Mutating a minibinder against an Alcanivoracaceae outer membrane protein

The target was an outer membrane protein beta-barrel domain-containing protein from Alcanivoracaceae.

Target sequence: MKKTWLLAVGLALPMIANASGFAGLDYVSSKVEPDRGGSAKPSALQFKLGTWINRTETLGGEVRIGLGLDDDSLGNGTKVEIDRQYGAYFRGQFPNSMPIRPYGLIGVTRVETTHDYRAGGSSSKNYSDLSLGLGADFPVSPKVFLSVEYLRAVDSSGDEVNNLAFGVNGRF

Starting binder: DELEEIIMEQYEEYQEVMRELEAVRAQGGGHPEEEEALLNRIEYLRLPIYTNMQLLMARDMMN

The two are predicted to dock like this:
């Protein structure tokens, strides 16, 4: 068990209770482009937990955990599936007085995949990198907002992972 | 770890200000300037705590 995550959860829960925040669920299409070439678009289900620092909700942080859904094939027949994705991000966002709220993210994402080769066998390929994202929140009620987002999760050593996500989020 | 210690010190300060805010609110209102100042301070204290927590988690993920 990683001590880092225990510390983060133990301090974050009391702070969340005293601040505005949100929890969300995304469908994610991950475009995975390994350094050897090809591309695949496996999918994932992603949980988000975030909190804002200020009352206008322009600055905040969030953590995400995603689990794979459907695999997809690279051009050579190798299947790529997401085992898990997770990350931590700092969020900058237009004020909560606006009817549509664009936002940006900067953080780190780890993507863990399995590649199943056509000839047989499989291997794990894991990616971590600094991530940048842009998205927008669409409030539909005082407590619920939809989101659309594009995240460059990994761009390292010729490997690329870019996520397109559609989500529903609850405020608390 | 030095980052963890910094976070804990910042969190202790945050909790002290939260207790002060609760005490002001328990007086039944009538102190709007004092309450606003405490709320602003709470917001300023959250930023370095969240930033340092994100750095701690990022360090773990880049491992």
């Amino acid at each position: 068990m990683k001590k880092t995550w225990l510390l983060a959860v133990g301090l974050a829960l009391p702070m969340i209770a005293n601040a505005s925040g949100f929890a969300g669920l995304d469908y994610v299409s991950s475009k995975v482009e390994p350094d050897r070439g090809g591309s695949a678009k496996p999918s994932a289900l992603q949980f988000k937990l975030g909190t804002w620092i200020n009352r206008t909700e322009t600055l905040g942080g969030e953590v995400r955990i995603g689990l794979g859904l459907d695999d997809d094939s690279l051009g050579n027949g190798t299947k790529v599936e997401i085992d898990r994705q997770y990350g931590a991000y700092f969020r900058g966002q237009f004020p909560n007085s606006m009817p549509i709220r664009p936002y940006g993210l900067i953080g780190v994402t780890r993507v863990e995949t399995t590649h199943d080769y056509r000839a047989g066998g499989s291997s794990s390929k894991n990616y971590s990198d600094l991530s940048l994202g842009l998205g927008a929140d669409f409030p539909v009620s005082p407590k619920v907002f939809l989101s659309v987002e594009y995240l460059r999760a990994v761009d390292s050593s010729g490997d690329e992972v870019n996520n397109l996500a559609f989500g529903v989020n609850g405020r608390f | 770890d030095e980052l963890e210690e910094i976070i804990m010190e910042q969190y202790e300060e945050y909790q002290e200000v939260m207790r002060e805010l609760e005490a002001v609110r328990a007086q039944g209102g009538g102190h709007p300037e004092e309450e606003e100042a405490l709320l602003n301070r709470i917001e300023y204290l959250r930023l370095p705590i969240y930033t340092n927590m994100q750095l701690l988690m990022a360090r773990d993920m880049m491992n």

All structures and changes in binding were computed predictions, and none was checked by experiment.

1. The starting binder served as the first reference, the design to beat. The first mutant put glycine in place of its Met61, which touched the target's Tyr86, Gly87, Ala88 and Val108. This was predicted to be very harmful. No reliable binding position emerged, perhaps because glycine removes nonpolar contact and loosens helices.

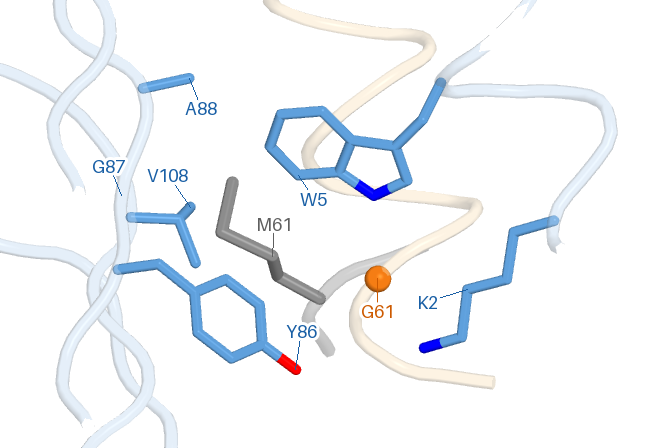
Binder Met61 (gray) and its glycine replacement (orange), overlaid on the reference pose, with target residues including Tyr86 and Val108 in blue. Only one of the repeated predictions is pictured each time, with dashes for its possible hydrogen bonds; the description keeps to bonds found in a majority of the models.

2. Lysine in place of Glu20 and alanine in place of Pro48 changed two binder residues with no steady hold on the target. The pair was predicted to be harmless but brought no gain, so the reference stayed. Neither new residue engaged the target.

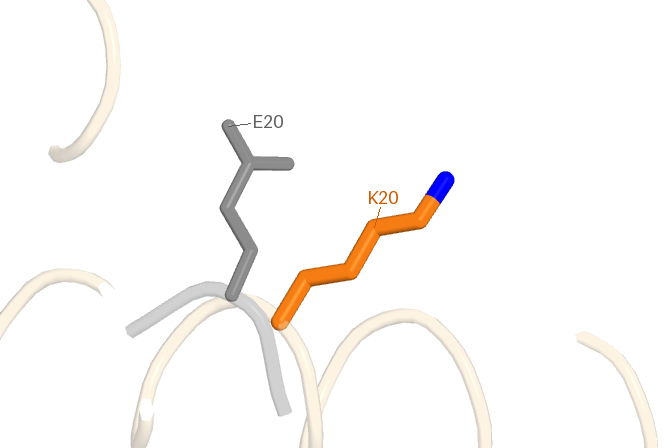
Lysine in place of binder Glu20, with no target residue nearby.

3. Arginine went in place of Gln54, which lay against the target's Ala88 and Tyr89 and hydrogen-bonded to the latter's backbone. The mutation was predicted to be severely harmful. The binder had no convincing placement, suggesting that a long, charged side chain fits this strand poorly.

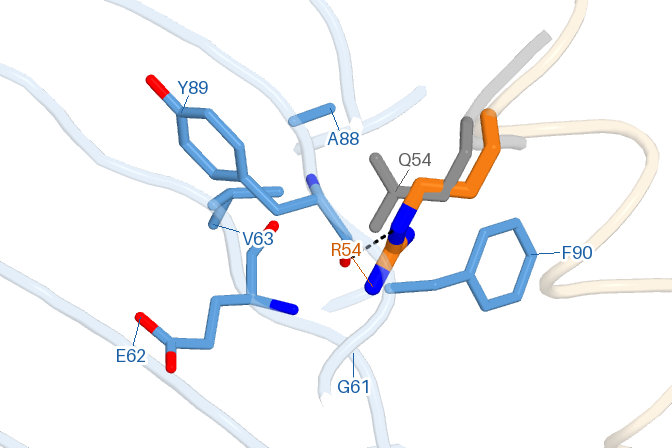
Arginine in place of binder Gln54, near target Ala88, Tyr89 and Phe90.

4. Leucine in place of the same Gln54 was predicted to be helpful, and this mutant became the reference. Leu54 gave up the hydrogen bond and rested on the target's Ala88 and Phe90, a nonpolar patch that probably suits a medium-sized hydrophobic residue.

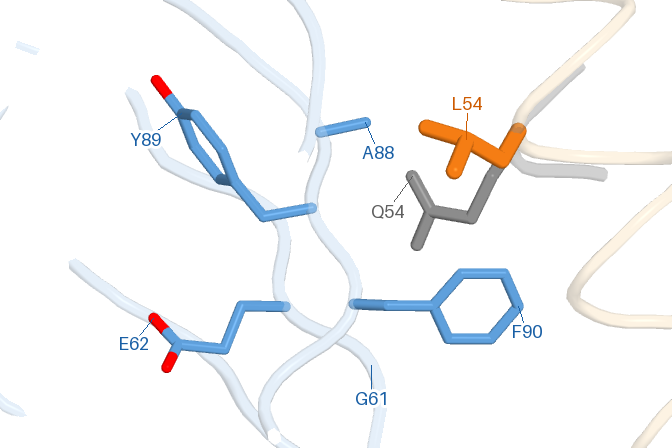
Leucine in place of binder Gln54, near target Ala88 and Phe90.

5. Next came tryptophan in place of Arg46, which hydrogen-bonded to the target's backbone at Asn18 and Ile53. It was predicted to be very harmful. The ring touched target Met15, Thr51 and Ile53, but arginine's bonds vanished, as did those from binder Asn40 and Glu43 to target Arg55. The added packing apparently could not replace them.

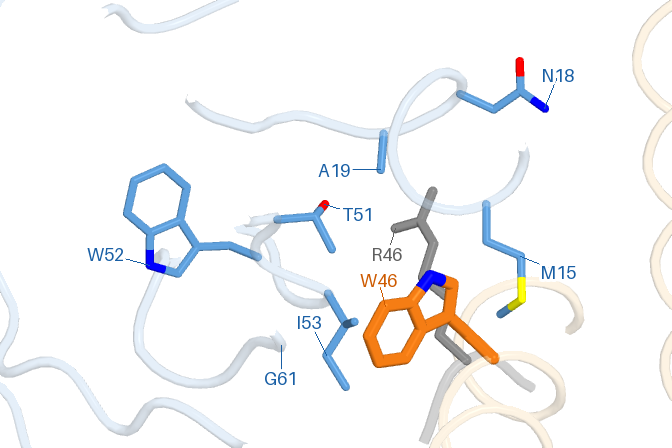
Tryptophan in place of binder Arg46, near target Met15, Asn18 and Ile53.

6. This mutant had glutamate in place of Gly30, a loop residue off the interface, and phenylalanine in place of Tyr50, which touched target Met15, Thr51, Ile53 and Phe90. Together they were predicted to be harmful. Phe50 kept those partners, but binder Arg46 traded its backbone bonds for one to target Trp52, so the cost may have been indirect.

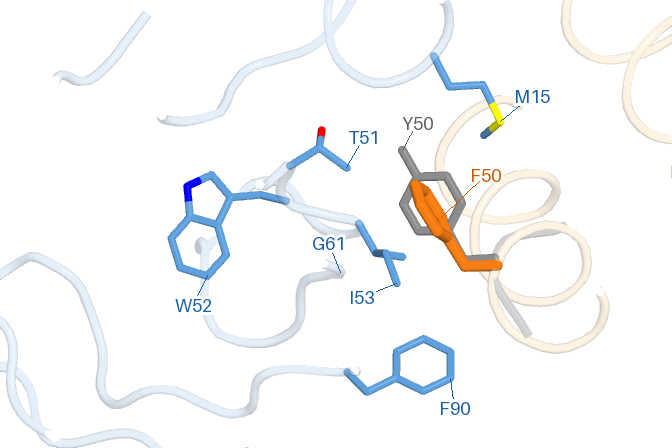
Phenylalanine in place of binder Tyr50, near target Met15, Thr51, Ile53 and Phe90.

7. Lysine in place of Glu9 accompanied glutamate in place of Gly30, both at sites without lasting target contact. The combination was predicted to be harmless. Neither site gained a partner, and the tolerance for Glu30 pointed toward Phe50 as the previous mutant's problem.

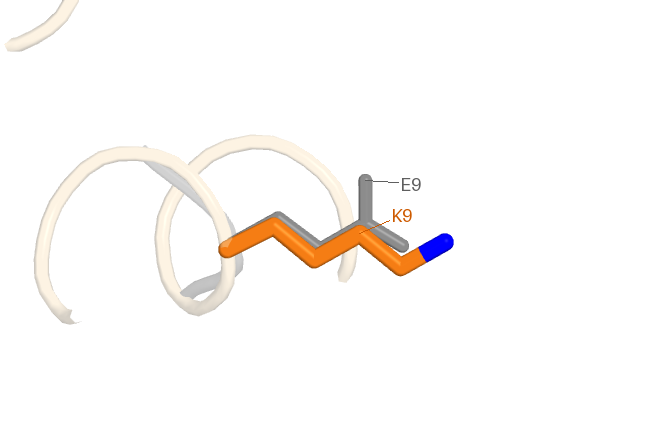
Lysine in place of binder Glu9, with no target residue nearby.

8. Alanine in place of Pro48, which made no steady target contact, was tried alone. It was predicted to be neutral and was not kept. Ala48 also stayed off the target, although binder Arg46 lost its bond to target Ile53.

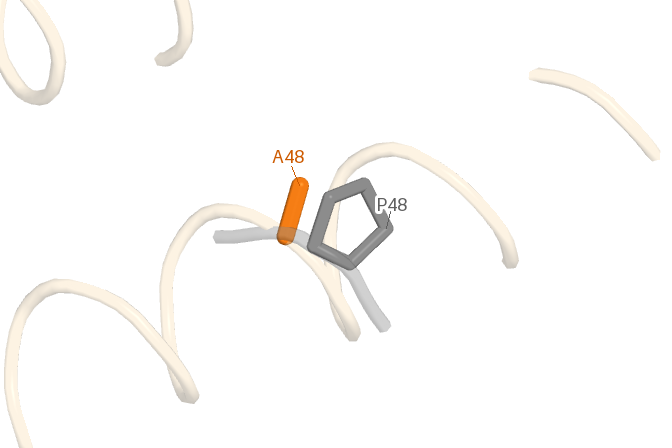
Alanine in place of binder Pro48, with no target residue nearby.

9. Lysine in place of the noncontacting Glu20 was paired with phenylalanine in place of Tyr50, the neighbor of target Met15, Thr51, Ile53 and Phe90. This was predicted to be harmful. Phe50 met target Ile53, Gly61 and Phe90, while binder Arg46 and Asp60 lost hydrogen bonds to target Ile53 and Trp5. Since Lys20 had been tolerated earlier, Phe50 was the likelier cause.

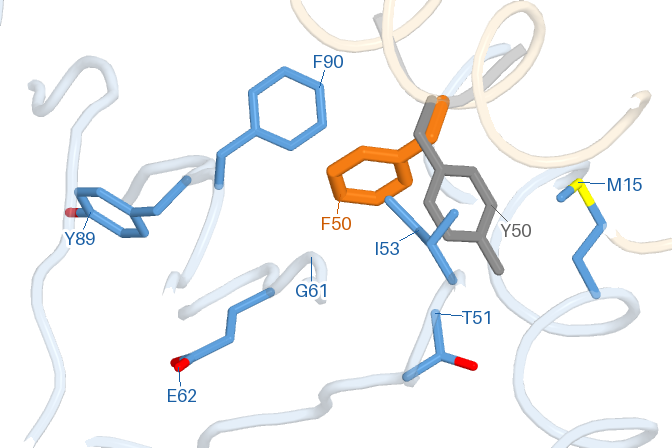
Phenylalanine in place of binder Tyr50, near target Ile53, Gly61 and Phe90.

10. Alanine in place of Pro48, off the interface, now joined phenylalanine in place of Tyr50, within it. The pair was predicted to be very helpful and became the reference, retaining Leu54. Phe50 left target Met15, Thr51 and Ile53 for Ile16, Gly61, Glu62 and Tyr89, keeping Phe90. Neither mutation had helped without the other. Proline distorts helices, so its removal may have let the binder's second helix seat the less polar ring more favorably.

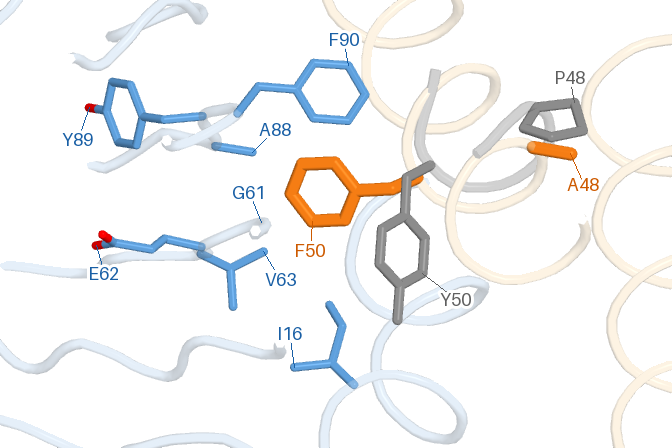
Phenylalanine and alanine in place of binder Tyr50 and Pro48, with target Ile16, Gly61, Tyr89 and Phe90.

11. Isoleucine went in place of Glu4, which touched target Leu7 and Leu11, and glycine in place of Arg46, which lay on target Met15 and Ile53 and bonded to the latter's backbone. The result was predicted to be highly harmful. Both new residues only grazed the target, and binder Ile7 and Met8 lost target Leu11. Either mutation could have been responsible.

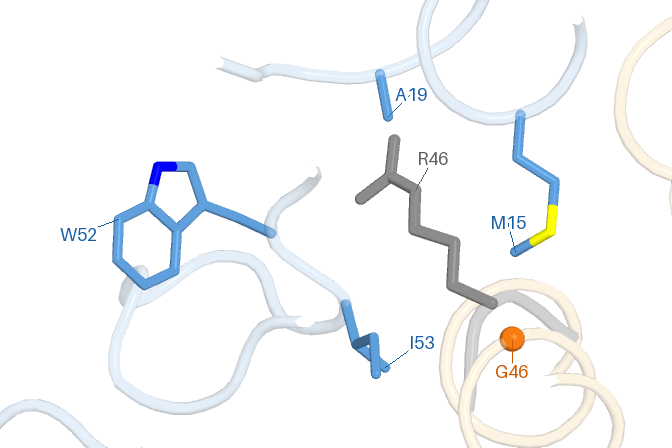
Glycine in place of binder Arg46, near target Met15 and Ile53.

12. Methionine in place of Ile7, a neighbor of target Leu11, came with isoleucine in place of Met57, which nestled among target Trp5, Ala8, Val9, Gly87, Ala88 and Val108. These were predicted to be harmful. Met7 kept its partner, but Ile57 reached only Trp5. A shorter, branched side chain probably could not span the target's helix and strands, though it was not tested alone.

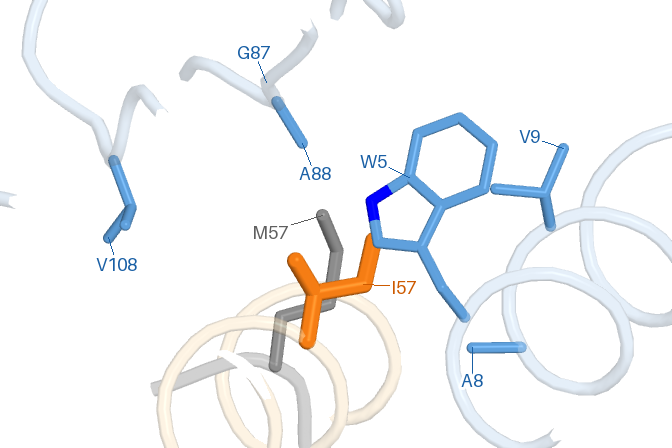
Isoleucine in place of binder Met57, near target Trp5, Ala88 and Val108.

13. The next mutant had isoleucine in place of Leu47, which touched target Phe90, and phenylalanine in place of Leu54, which touched target Ala88 and Phe90. It was predicted to be very harmful. Ile47 switched to target Ile53, Phe54 added target Gly107, and binder Glu4 and Ile7 lost target Leu11. The altered shapes may have disturbed the wider fit.

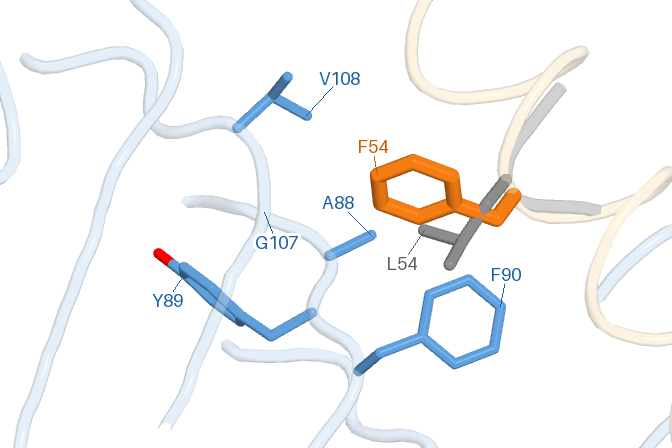
Phenylalanine in place of binder Leu54, near target Ala88, Phe90 and Gly107.

14. Serine went in place of Leu54, on that same patch, and tryptophan in place of Asp60, which formed a salt bridge with target Lys2 and hydrogen bonds with target Thr4 and Trp5. The predicted effect was severely harmful. Ser54 merely brushed target Ala88, while Trp60 lay on target Trp5 and Tyr86 without those polar links. Both losses plausibly mattered.

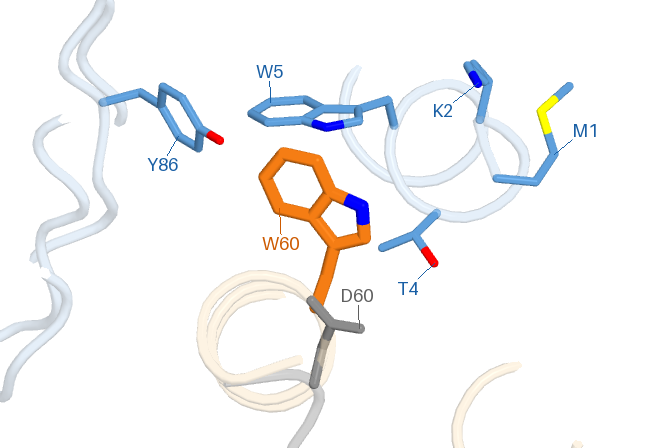
Tryptophan in place of binder Asp60, near target Lys2, Thr4 and Trp5.

15. Tyrosine returned in place of Phe50, which sat between target Ile16 and the strands, alongside isoleucine in place of Met61, which touched target Trp5, Ser128, Asp129 and Leu130. This was predicted to be harmful. Tyr50 retained only target Gly61 and Phe90, and Ile61 moved toward target Tyr86, Val108 and Arg110. The hydroxyl may have fitted the ring's new site poorly, but the two effects could not be separated.

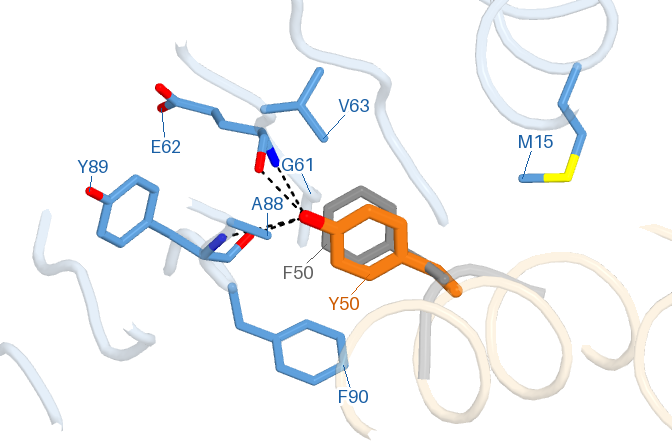
Tyrosine in place of binder Phe50, near target Gly61 and Phe90.

16. Tyrosine in place of Leu47, beside target Phe90, was combined with methionine in place of Leu56, beside target Thr4 and Ala8. The pair was predicted to be harmless, leaving the reference unchanged. Tyr47 kept its partner and Met56 met target Leu7, Ala8 and Leu11, probably preserving comparable hydrophobic contact.

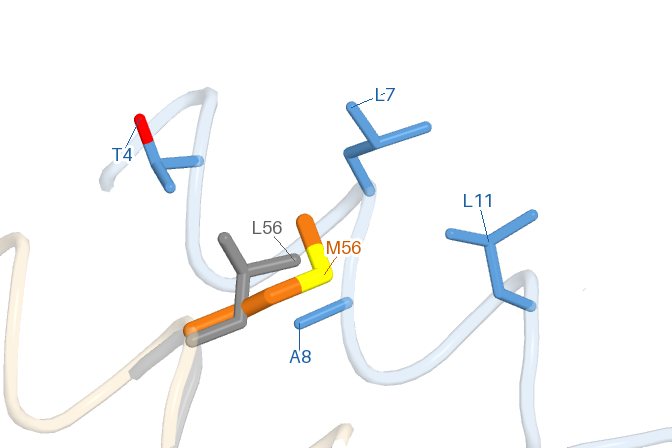
Methionine in place of binder Leu56, near target Thr4, Leu7, Ala8 and Leu11.

17. Tyrosine in place of Phe50 and phenylalanine in place of Leu54 enlarged two neighbors of target Phe90. They were predicted to be very harmful. The binder shifted, with Tyr50 back at target Met15, Thr51 and Ile53, and Phe54 reaching target Gly107 and Val108. The extra bulk may have prevented the reference's seating.

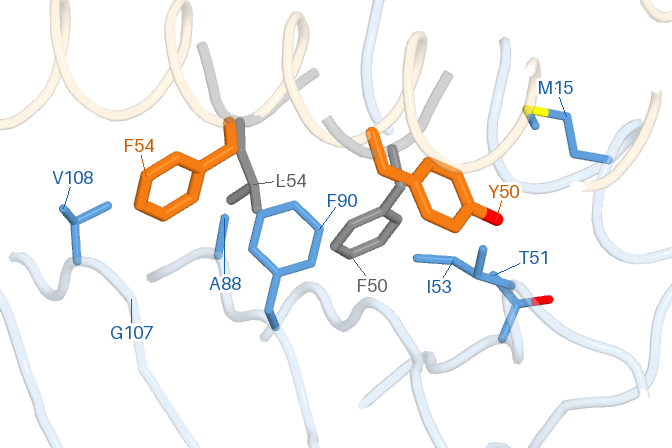
Tyrosine and phenylalanine in place of binder Phe50 and Leu54, near target Ile53, Phe90 and Val108.

18. Asparagine went in place of Leu56, which rested on target Thr4 and Ala8. This single mutation was predicted to be highly harmful. Asn56 scarcely reached Thr4, and some distant contacts with target Leu11 and Met15 disappeared. Since methionine had been tolerated here, the position probably needs a nonpolar side chain.

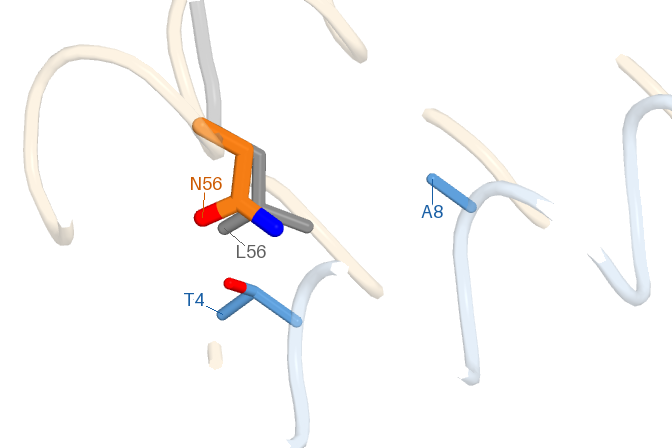
Asparagine in place of binder Leu56, near target Thr4 and Ala8.

19. Phenylalanine in place of Met57 and isoleucine in place of Met61 changed two residues that linked target Trp5 to the strands. The mutations were predicted to be harmful. Phe57 gained target Tyr86 but lost Ala8 and Val9, while Ile61 left target Trp5 for Val108, Thr109 and Arg110. Flexible methionine may fit this junction better at one or both positions.

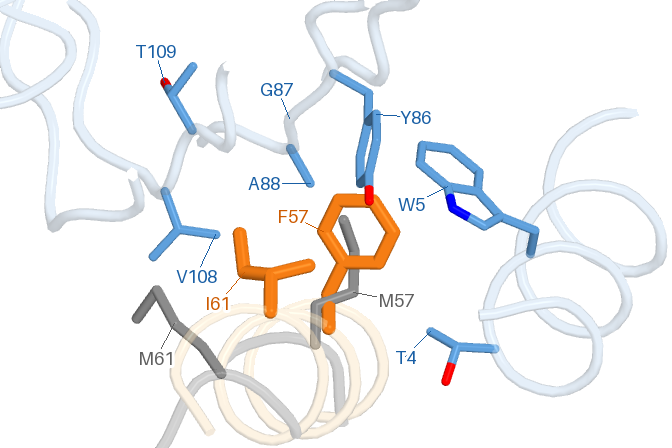
Phenylalanine and isoleucine in place of binder Met57 and Met61, near target Trp5, Tyr86 and Val108.

The best design was mutant 10, carrying Ala48, Phe50 and Leu54, and it was predicted to bind far better than the starting binder.

Final sequence: DELEEIIMEQYEEYQEVMRELEAVRAQGGGHPEEEEALLNRIEYLRLAIFTNMLLLMARDMMN

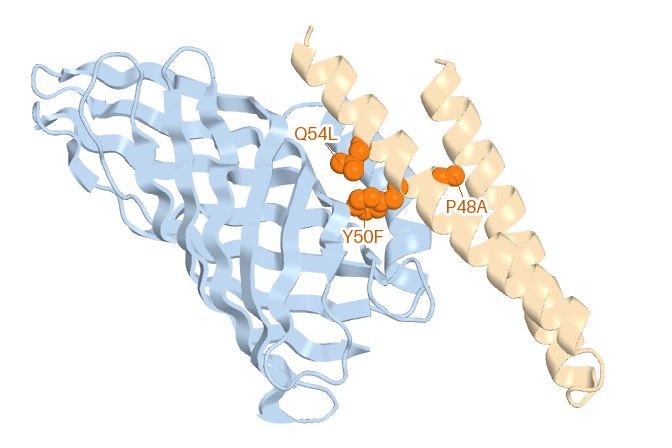
The final complex, with the target pale blue, the binder pale orange and the side chains changed from the start as orange spheres.

The predictions favored a binder whose second helix laid a well-fitted hydrophobic face against the target's N-terminal helix and neighboring strands. That meant leucine at binder position 54, on target Ala88 and Phe90, and phenylalanine at 50, but only with alanine replacing proline at 48. They also favored leucine or methionine at 56 and, on evidence mostly from paired mutations, leucine or tyrosine at 47 and methionines at 57 and 61. The binder's first helix added contacts along target Leu7, Leu11 and Met15.

Around that core, the favored design kept its polar anchors: binder Arg46 bonded to the backbone of target Ile53, binder Glu36, Asn40 and Glu43 engaged target Arg55, and binder Asp60 paired with target Lys2. Mutations at binder positions 9, 20 and 30 offered no evident gain. The predictions argued against arginine at 54, tryptophan at 46, asparagine at 56 and glycine at 61. Less directly, they disfavored serine or phenylalanine at 54, glycine at 46 and tryptophan at 60.